The target is a YcfA-like protein from Planctomycetia, possibly a single domain of it: MRDLRKILSRFDCWEDPSRGKGSHTVFFREIDGSVFSYPVPTSSHDVCSVYVTGIRKRFNLAPRDGVTDQQFYDD

The starting binder is a nanobody of 118 residues: QVQLVESGGGLVQAGGSLRLSCAASGSISSLYVMGWYRQAPGKERELVAAIVLRRGSAYYADSVKGRFTISRDNAKNTVYLQMNSLKPEDTAVYYCAAWDRRLLEFYWGQGTQVTVSS

The predicted pose of the binder on its target:
Amino acid sequence: MRDLRKILSRFDCWEDPSRGKGSHTVFFREIDGSVFSYPVPTSSHDVCSVYVTGIRKRFNLAPRDGVTDQQFYDD
Amino acid sequence: QVQLVESGGGLVQAGGSLRLSCAASGSISSLYVMGWYRQAPGKERELVAAIVLRRGSAYYADSVKGRFTISRDNAKNTVYLQMNSLKPEDTAVYYCAAWDRRLLEFYWGQGTQVTVSS
Repeated sequence: MRDLRKILSRFDCWEDPSRGKGSHTVFFREIDGSVFSYPVPTSSHDVCSVYVTGIRKRFNLAPRDGVTDQQFYDD
Repeated sequence: QVQLVESGGGLVQAGGSLRLSCAASGSISSLYVMGWYRQAPGKERELVAAIVLRRGSAYYADSVKGRFTISRDNAKNTVYLQMNSLKPEDTAVYYCAAWDRRLLEFYWGQGTQVTVSS
């Protein structure tokens, strides 16, 4: 979760800080004048790849959107 | 640091309107998003509305869509929440919040009480 937060901050995403106790947190991204959201489980030690793939697709950060894995992870 | 000062709260009858204001001051150049949260007694703080300061794009919780409007005046570093068609369930302390992109920090105001009587 901490690594995902750091990654998403580079892509103009923000997080609902009020969800720290809940089963899910919510991330937001503004795309073309609209704000999109995506929930992610907070109880995971590591964020499961299905949620990473889902948020990349929802936020237009997938390889098909022109954002390579290298660009996304910046490793 | 960032200071957030809310105003505009009060007592209003159901069906009425209020306009909340939140002025930001301090190290505000990297603020990206501002918004409003609310907390009713015995409940957790919940997101009401948020606005992306540069573009004005807005997000609304489903419970307030069509009744509340968030807006900003970047010249005054102020965001507003226009609350129409108020219901008793809107009674809460309303907190202004701001997201700092650069520091990855979230700031809260002191809160303003909104009470909607039936």

The site centres on the target's strand residues Trp14, Glu15, Asp16, Phe28, Glu30 and Val35, bordered by loop residues such as Asp12, Pro17 and Gly33 and by helical Ser9. The nanobody meets it with all three CDR loops and part of its framework. Numbering is sequential along each chain, not by an antibody scheme.

Nothing here is measured in a lab: the structures are predicted, and each effect is judged from the modelled interface. Every round edits the template, the best nanobody so far, and is compared with it.

## Round 1: position 33

Tryptophan in place of Val33, in CDR1, is predicted to impair binding. The valine packs against the target's Trp14, whereas the variant cannot be placed on the target with confidence. A large indole may not fit where a compact side chain already meets that ring.

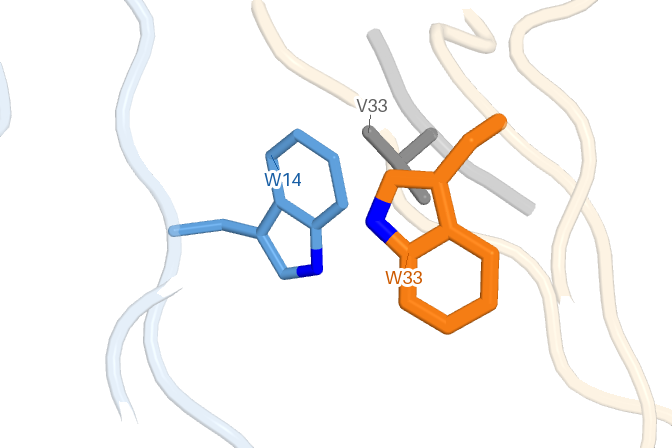
Tryptophan in place of Val33 near target Trp14, with the old side chain gray, the new one orange and the target's residues blue. Dashes in these pictures mark polar contacts in a single prediction; the text follows the consensus of the predictions, so the two can differ.

## Round 2: position 52

Lysine in place of Val52, in CDR2, is predicted to be harmful. The valine rests against the target's Trp14 and Glu30, and no reliable complex emerges with lysine. Although lysine could in principle pair with the glutamate, this spot seems better suited to a short nonpolar group.

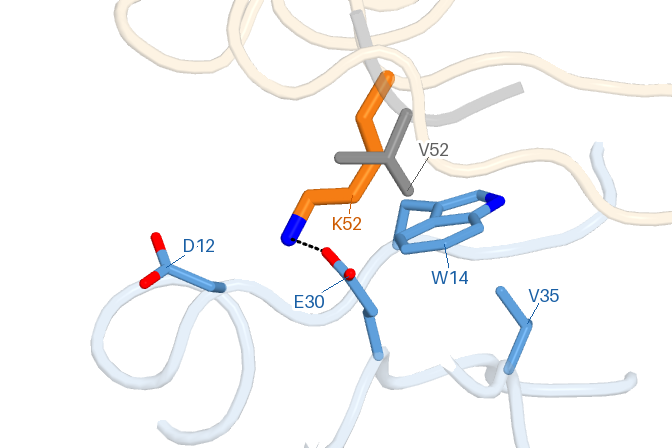
Lysine in place of Val52, with target Asp12, Trp14, Glu30 and Val35.

## Round 3: position 55

Lysine in place of Arg55, in CDR2, is predicted to be harmless, with no real gain. Arginine packs on the target's Glu30 and forms a salt bridge to it. Lysine gives up the packing but keeps the bridge, suggesting that the charge is what counts. The starting design remains the template.

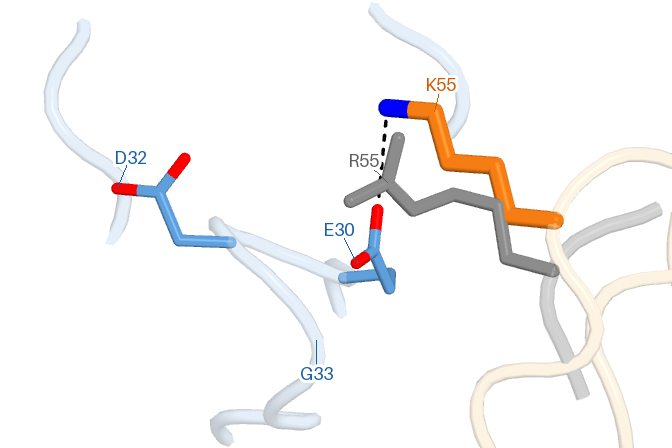
Lysine in place of Arg55, with target Glu30, Asp32 and Gly33.

## Round 4: position 106

Arginine in place of Phe106, in CDR3, is predicted to improve binding. Both side chains pack on the target's Pro17, but contacts shift elsewhere. The nanobody's Tyr32 moves its hydrogen bond from the backbone of target Asp12 to that of Cys13, and its Leu47 gains packing on target Asp16. Its Tyr37 and Trp108 lose touch with target Ser18 and Pro17, respectively.

A positive charge may suit the neighbourhood of the target's acidic Glu15 and Asp16, though this model shows no salt bridge from the new arginine. The variant becomes the template.

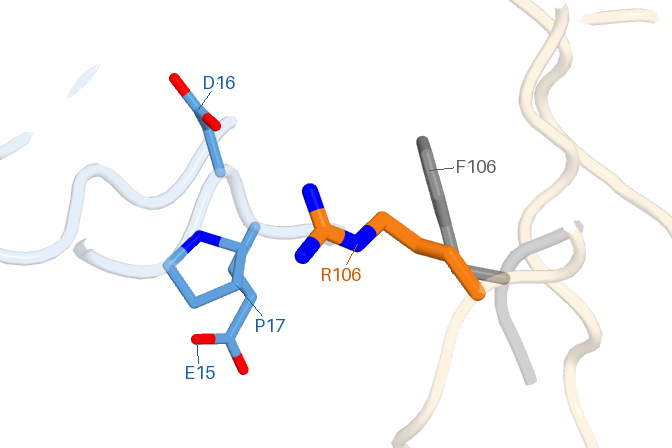
Arginine in place of Phe106, with target Glu15, Asp16 and Pro17.

## Round 5: positions 57 and 99

Histidine in place of Ser57 (CDR2), together with tyrosine in place of Trp99 (CDR3), is predicted to impair binding severely. The serine hydrogen-bonds to the target's Glu30 and the backbone of Gly33. The tryptophan packs on target Trp14 and, in this template, bonds to the backbone of Glu15. The variant has no dependable pose, and either edit could be responsible.

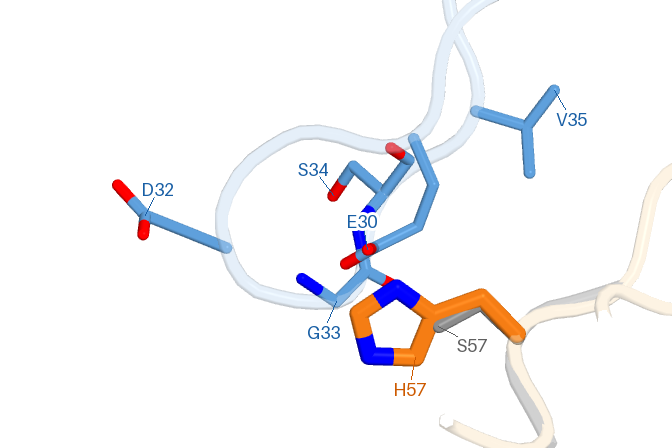
Histidine in place of Ser57, laid onto the template's pose, with target Glu30, Gly33 and Val35.

## Round 6: position 59

With aspartate in place of Tyr59, in CDR2, the edit is predicted to be very harmful. Tyrosine packs on the target's Phe28 and Val35. Aspartate keeps the Val35 contact and forms a salt bridge with target Arg19, but leaves Phe28. The nanobody's Leu47 also loses Phe28 while gaining a backbone hydrogen bond to target Ser18, and its Arg106 comes off target Pro17. The new polar contacts apparently cannot make up for the lost hydrophobic packing.

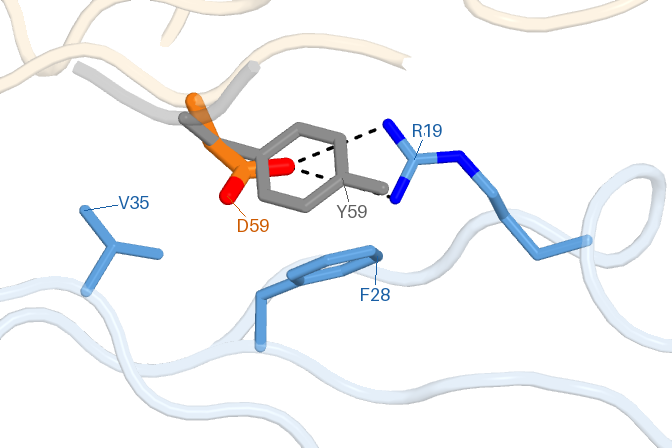
Aspartate in place of Tyr59, with target Arg19, Phe28 and Val35.

## Round 7: position 33

Phenylalanine in place of Val33 is predicted to impair binding sharply. Valine's contact with the target's Trp14 gives way to an uncertain placement of the whole nanobody. As with tryptophan, the likely cause is too little room for an aromatic ring.

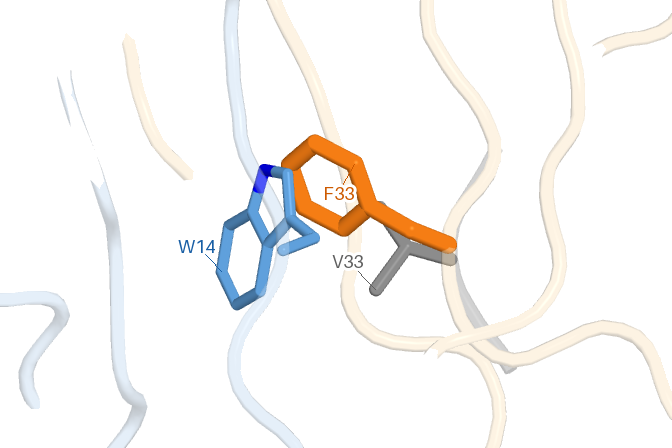
Phenylalanine in place of Val33, laid onto the template's pose beside target Trp14.

## Round 8: position 57

Phenylalanine in place of Ser57 is predicted to do great harm. The ring cannot reproduce serine's hydrogen bonds to the target's Glu30 and Gly33, and it probably crowds that loop. The model finds no convincing arrangement.

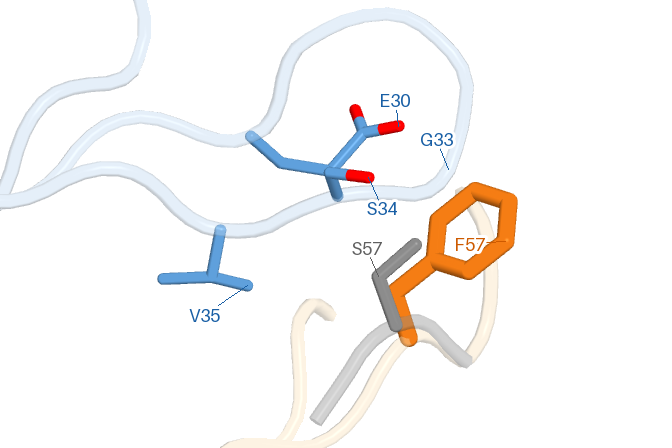
Phenylalanine in place of Ser57, with target Glu30, Gly33, Ser34 and Val35.

## Round 9: position 55

Aspartate in place of Arg55 is predicted to impair binding greatly. A short acid now stands where arginine bridges to the target's Glu30, and the docking becomes unreliable. Since lysine is tolerated here, loss of the charge pair, perhaps with added repulsion, is the natural reading.

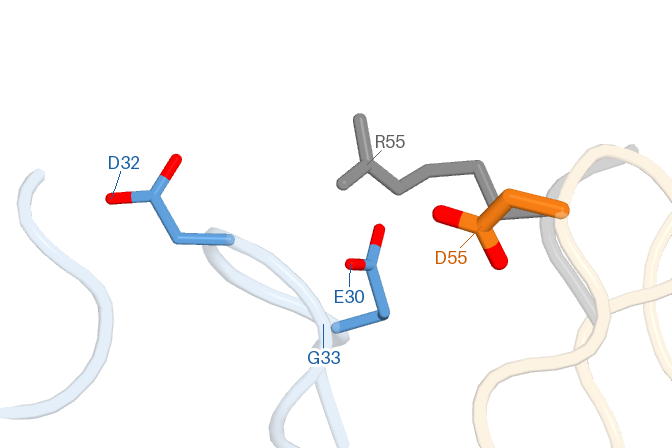
Aspartate in place of Arg55, with target Glu30, Asp32 and Gly33.

## Round 10: position 57

For asparagine in place of Ser57, the predicted effect is strongly harmful. Asparagine can form hydrogen bonds, yet the variant has no trustworthy pose. Every replacement so far is larger than serine, so the fit against the target's Glu30 and Gly33 probably depends on small size as well as polarity.

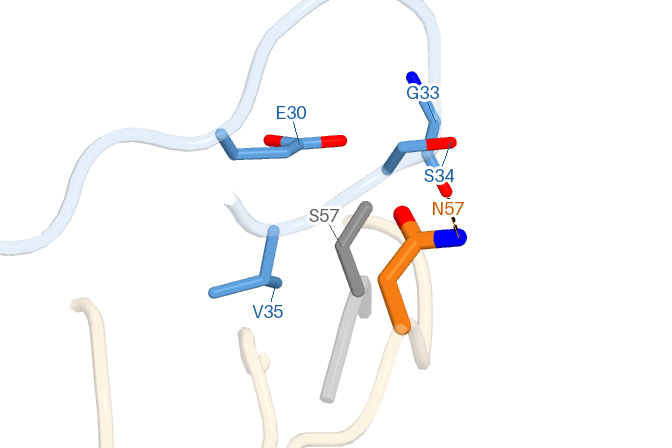
Asparagine in place of Ser57, with target Glu30, Gly33, Ser34 and Val35.

## Round 11: positions 33 and 59

Serine in place of Val33 and arginine in place of Tyr59 are together predicted to impair binding badly. Polar groups replace the side chains that pack on the target's Trp14, Phe28 and Val35, and no clear binding mode remains. Lost hydrophobic contact is plausible, but the effect cannot be divided between the edits.

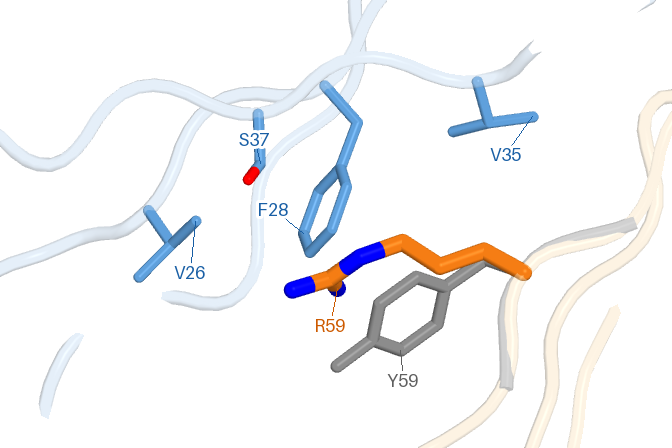
Arginine in place of Tyr59, laid onto the template's pose, with target Val26, Phe28, Val35 and Ser37.

## Round 12: positions 58 and 59

Valine in place of Ala58, with glutamine in place of Tyr59, is predicted to be highly harmful. In CDR2, the alanine only grazes the target's Val35, while the tyrosine covers both Val35 and Phe28. The variant's position on the target is uncertain. This agrees with a need for the ring at 59, though the valine may contribute.

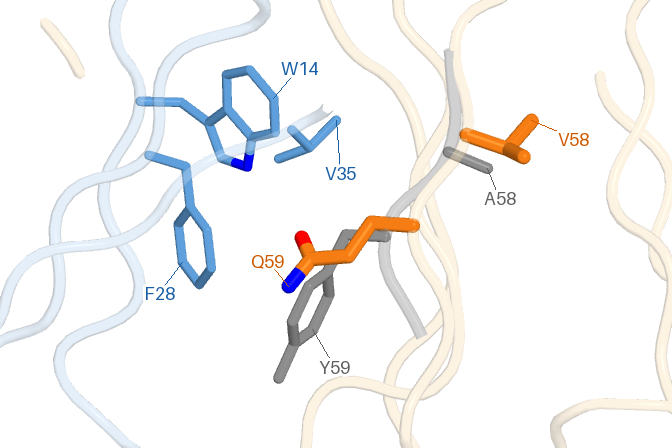
Glutamine in place of Tyr59 and valine in place of Ala58, with target Trp14, Phe28 and Val35.

## Round 13: positions 58 and 104

Glycine in place of Ala58, plus isoleucine in place of Leu104 (CDR3), is predicted to impair binding heavily. In this template the alanine brushes the target's Val35 and the leucine just reaches its Arg5 and Lys6. Such light contacts do not explain why the variant lacks a credible pose. Altered loop shape or flexibility is one possibility.

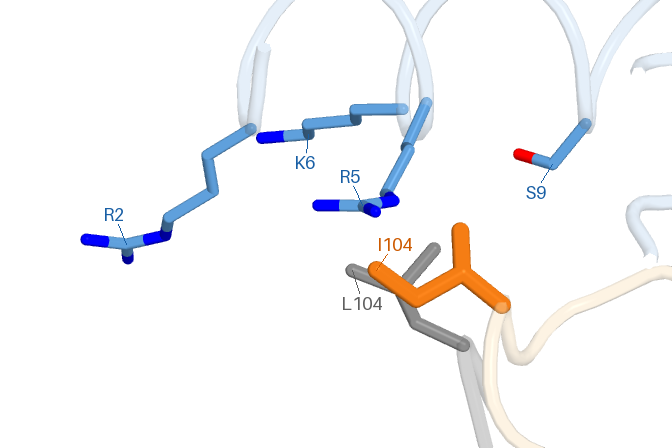
Isoleucine in place of Leu104, with target Arg2, Arg5, Lys6 and Ser9.

## Round 14: position 104

Tryptophan in place of Leu104 is predicted to be helpful. Where leucine only skims the target's helix, tryptophan packs against helical Arg5, Leu8 and Ser9, loop residue Cys13, and strand residues Trp14, Glu15 and Phe27. It also hydrogen-bonds to target Glu15. The indole appears to fill a recess between helix and strands, offering both a broad nonpolar face and a hydrogen-bond donor. This variant is the new template.

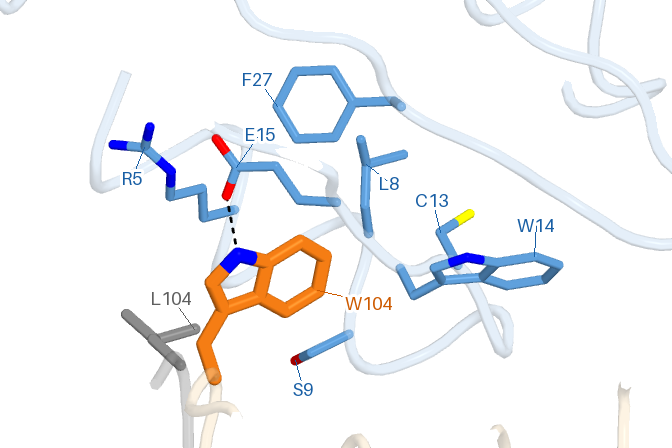
Tryptophan in place of Leu104, with target Arg5, Leu8, Ser9, Cys13, Trp14, Glu15 and Phe27.

## Round 15: position 106

Phenylalanine in place of Arg106 is predicted to impair binding. In the current template, arginine forms a salt bridge with the target's Asp16 as well as packing on Pro17. Phenylalanine keeps only the packing. The nanobody's Tyr32 returns its hydrogen bond to target Asp12, while its Leu47 and Glu44 lose contact with target Asp16 and Arg19, respectively. This reversal of round 4 suggests that a polar group is useful here.

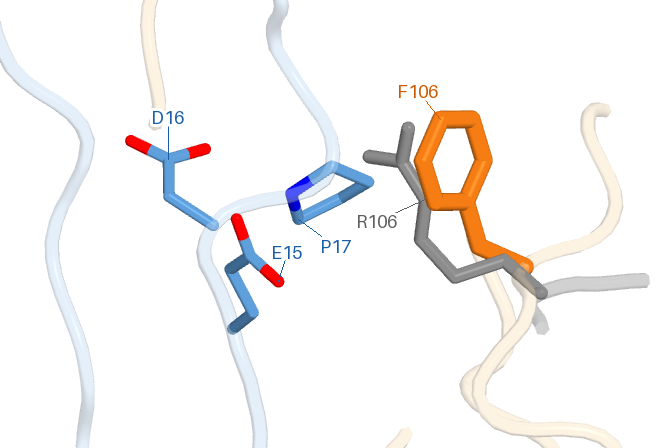
Phenylalanine in place of Arg106, with target Glu15, Asp16 and Pro17.

## Round 16: positions 104 and 106

Aspartate in place of Trp104, combined with serine in place of Arg106, is predicted to be severely harmful. The pair removes the indole from its recess and the arginine that bridges to the target's Asp16, leaving no well-defined complex. An added acid near target Glu15 could also repel, but neither edit is tested alone.

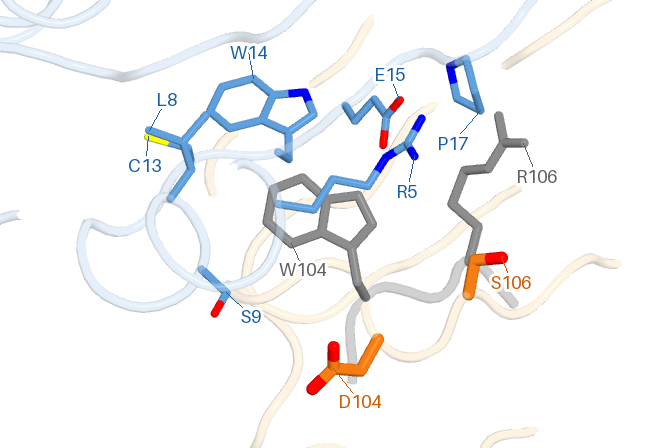
Aspartate in place of Trp104 and serine in place of Arg106, laid onto the template's pose, with target Arg5, Leu8, Trp14, Glu15 and Pro17.

## Round 17: position 101

Aspartate in place of Arg101, in CDR3, is predicted to impair binding drastically. Arginine forms a salt bridge with the target's Asp12, and the variant cannot be docked reliably. As at position 55, the edit probably turns an attraction into a repulsion.

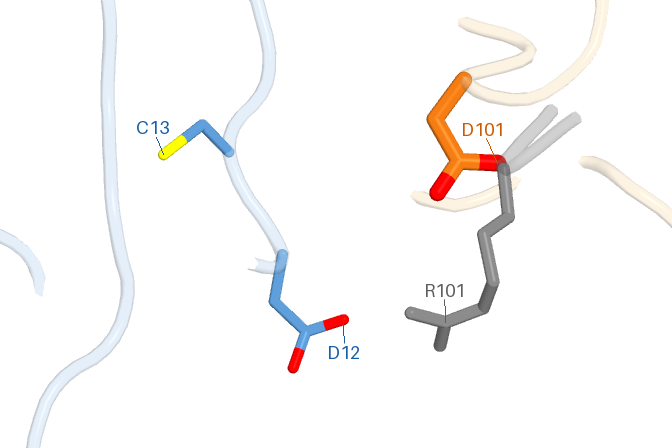
Aspartate in place of Arg101, with target Asp12 and Cys13.

## Round 18: positions 32 and 105

Histidine in place of Tyr32 (CDR1), along with aspartate in place of Glu105 (CDR3), is predicted to improve binding. Tyrosine packs on the target's Asp12, Cys13 and Trp14 and bonds to the Cys13 backbone, whereas histidine meets these residues only lightly. Neither acid at 105 holds a steady target contact. The contacts therefore do not explain the gain, and neither edit can be credited alone. Both pass into the template.

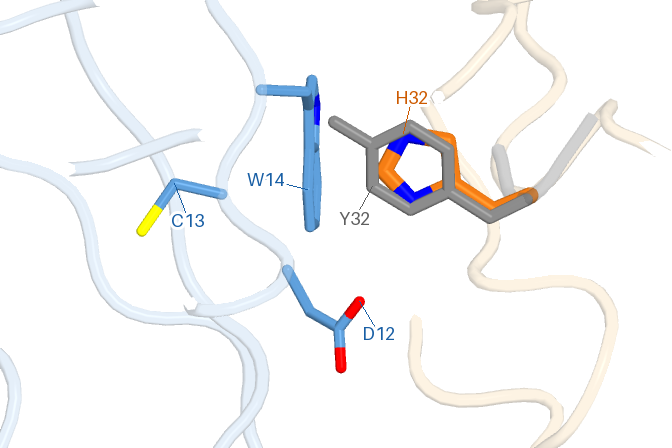
Histidine in place of Tyr32, with target Asp12, Cys13 and Trp14.

## Round 19: position 106

Tyrosine in place of Arg106 is predicted to leave binding about the same. Arginine's contacts with the target's Asp16 and Pro17 give way to a hydrogen bond to the backbone of Glu15. The nanobody's Trp99 trades its own bond to that backbone for packing on the same residue, and its His32 gains a bond to the backbone of target Asp12. Given the result with phenylalanine, a long side chain with a polar tip may matter more than charge itself. The template keeps arginine.

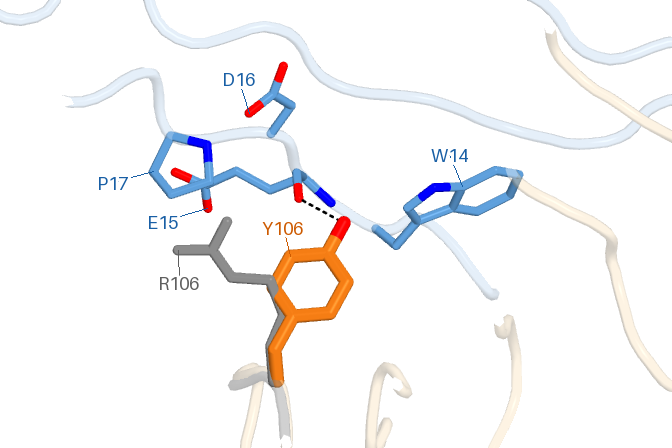
Tyrosine in place of Arg106, with target Trp14, Glu15, Asp16 and Pro17.

## The design and the target's preferences

The best design is the template from round 18, carrying His32, Trp104, Asp105 and Arg106. It is predicted to bind far better than the start, although its modelled interface is only moderately confident.

Its sequence is: QVQLVESGGGLVQAGGSLRLSCAASGSISSLHVMGWYRQAPGKERELVAAIVLRRGSAYYADSVKGRFTISRDNAKNTVYLQMNSLKPEDTAVYYCAAWDRRLWDRYWGQGTQVTVSS

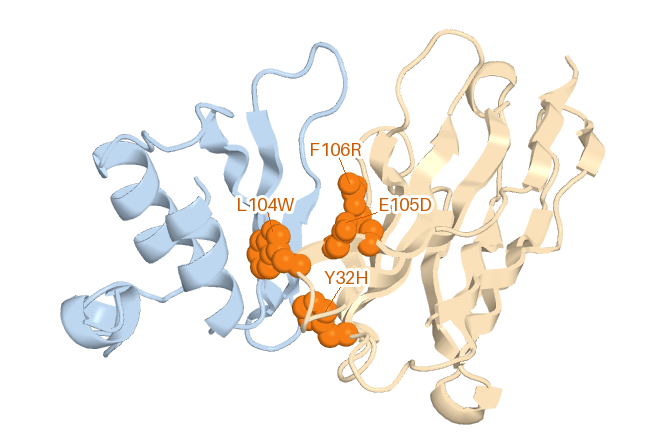
The whole final complex, with the target pale blue, the nanobody pale orange and the side chains that differ from the start as orange spheres.

The predictions favor close nonpolar packing on the target's strands. Compact valines at nanobody positions 33 and 52 meet target Trp14, and Tyr59 covers target Phe28 and Val35. The recess by the target's helix has room for more, and tryptophan suits position 104. The nanobody's Trp99, Tyr37 and Leu47 also line the interface, but their individual importance is untested.

Around this packing, the predictions favor partners for the target's acidic residues: arginine or lysine at 55 and a small serine at 57 for Glu30, and arginine at 101 for Asp12. Position 106 does best with arginine or tyrosine, either of which can bond to the target's Glu15–Asp16 stretch. His32 and Asp105 are supported only as a pair.

The predictions argue against aromatic bulk at 33, lysine at 52, enlarging Ser57, placing an acid at 55 or 101, and giving up the ring at 59, even in exchange for a new salt bridge.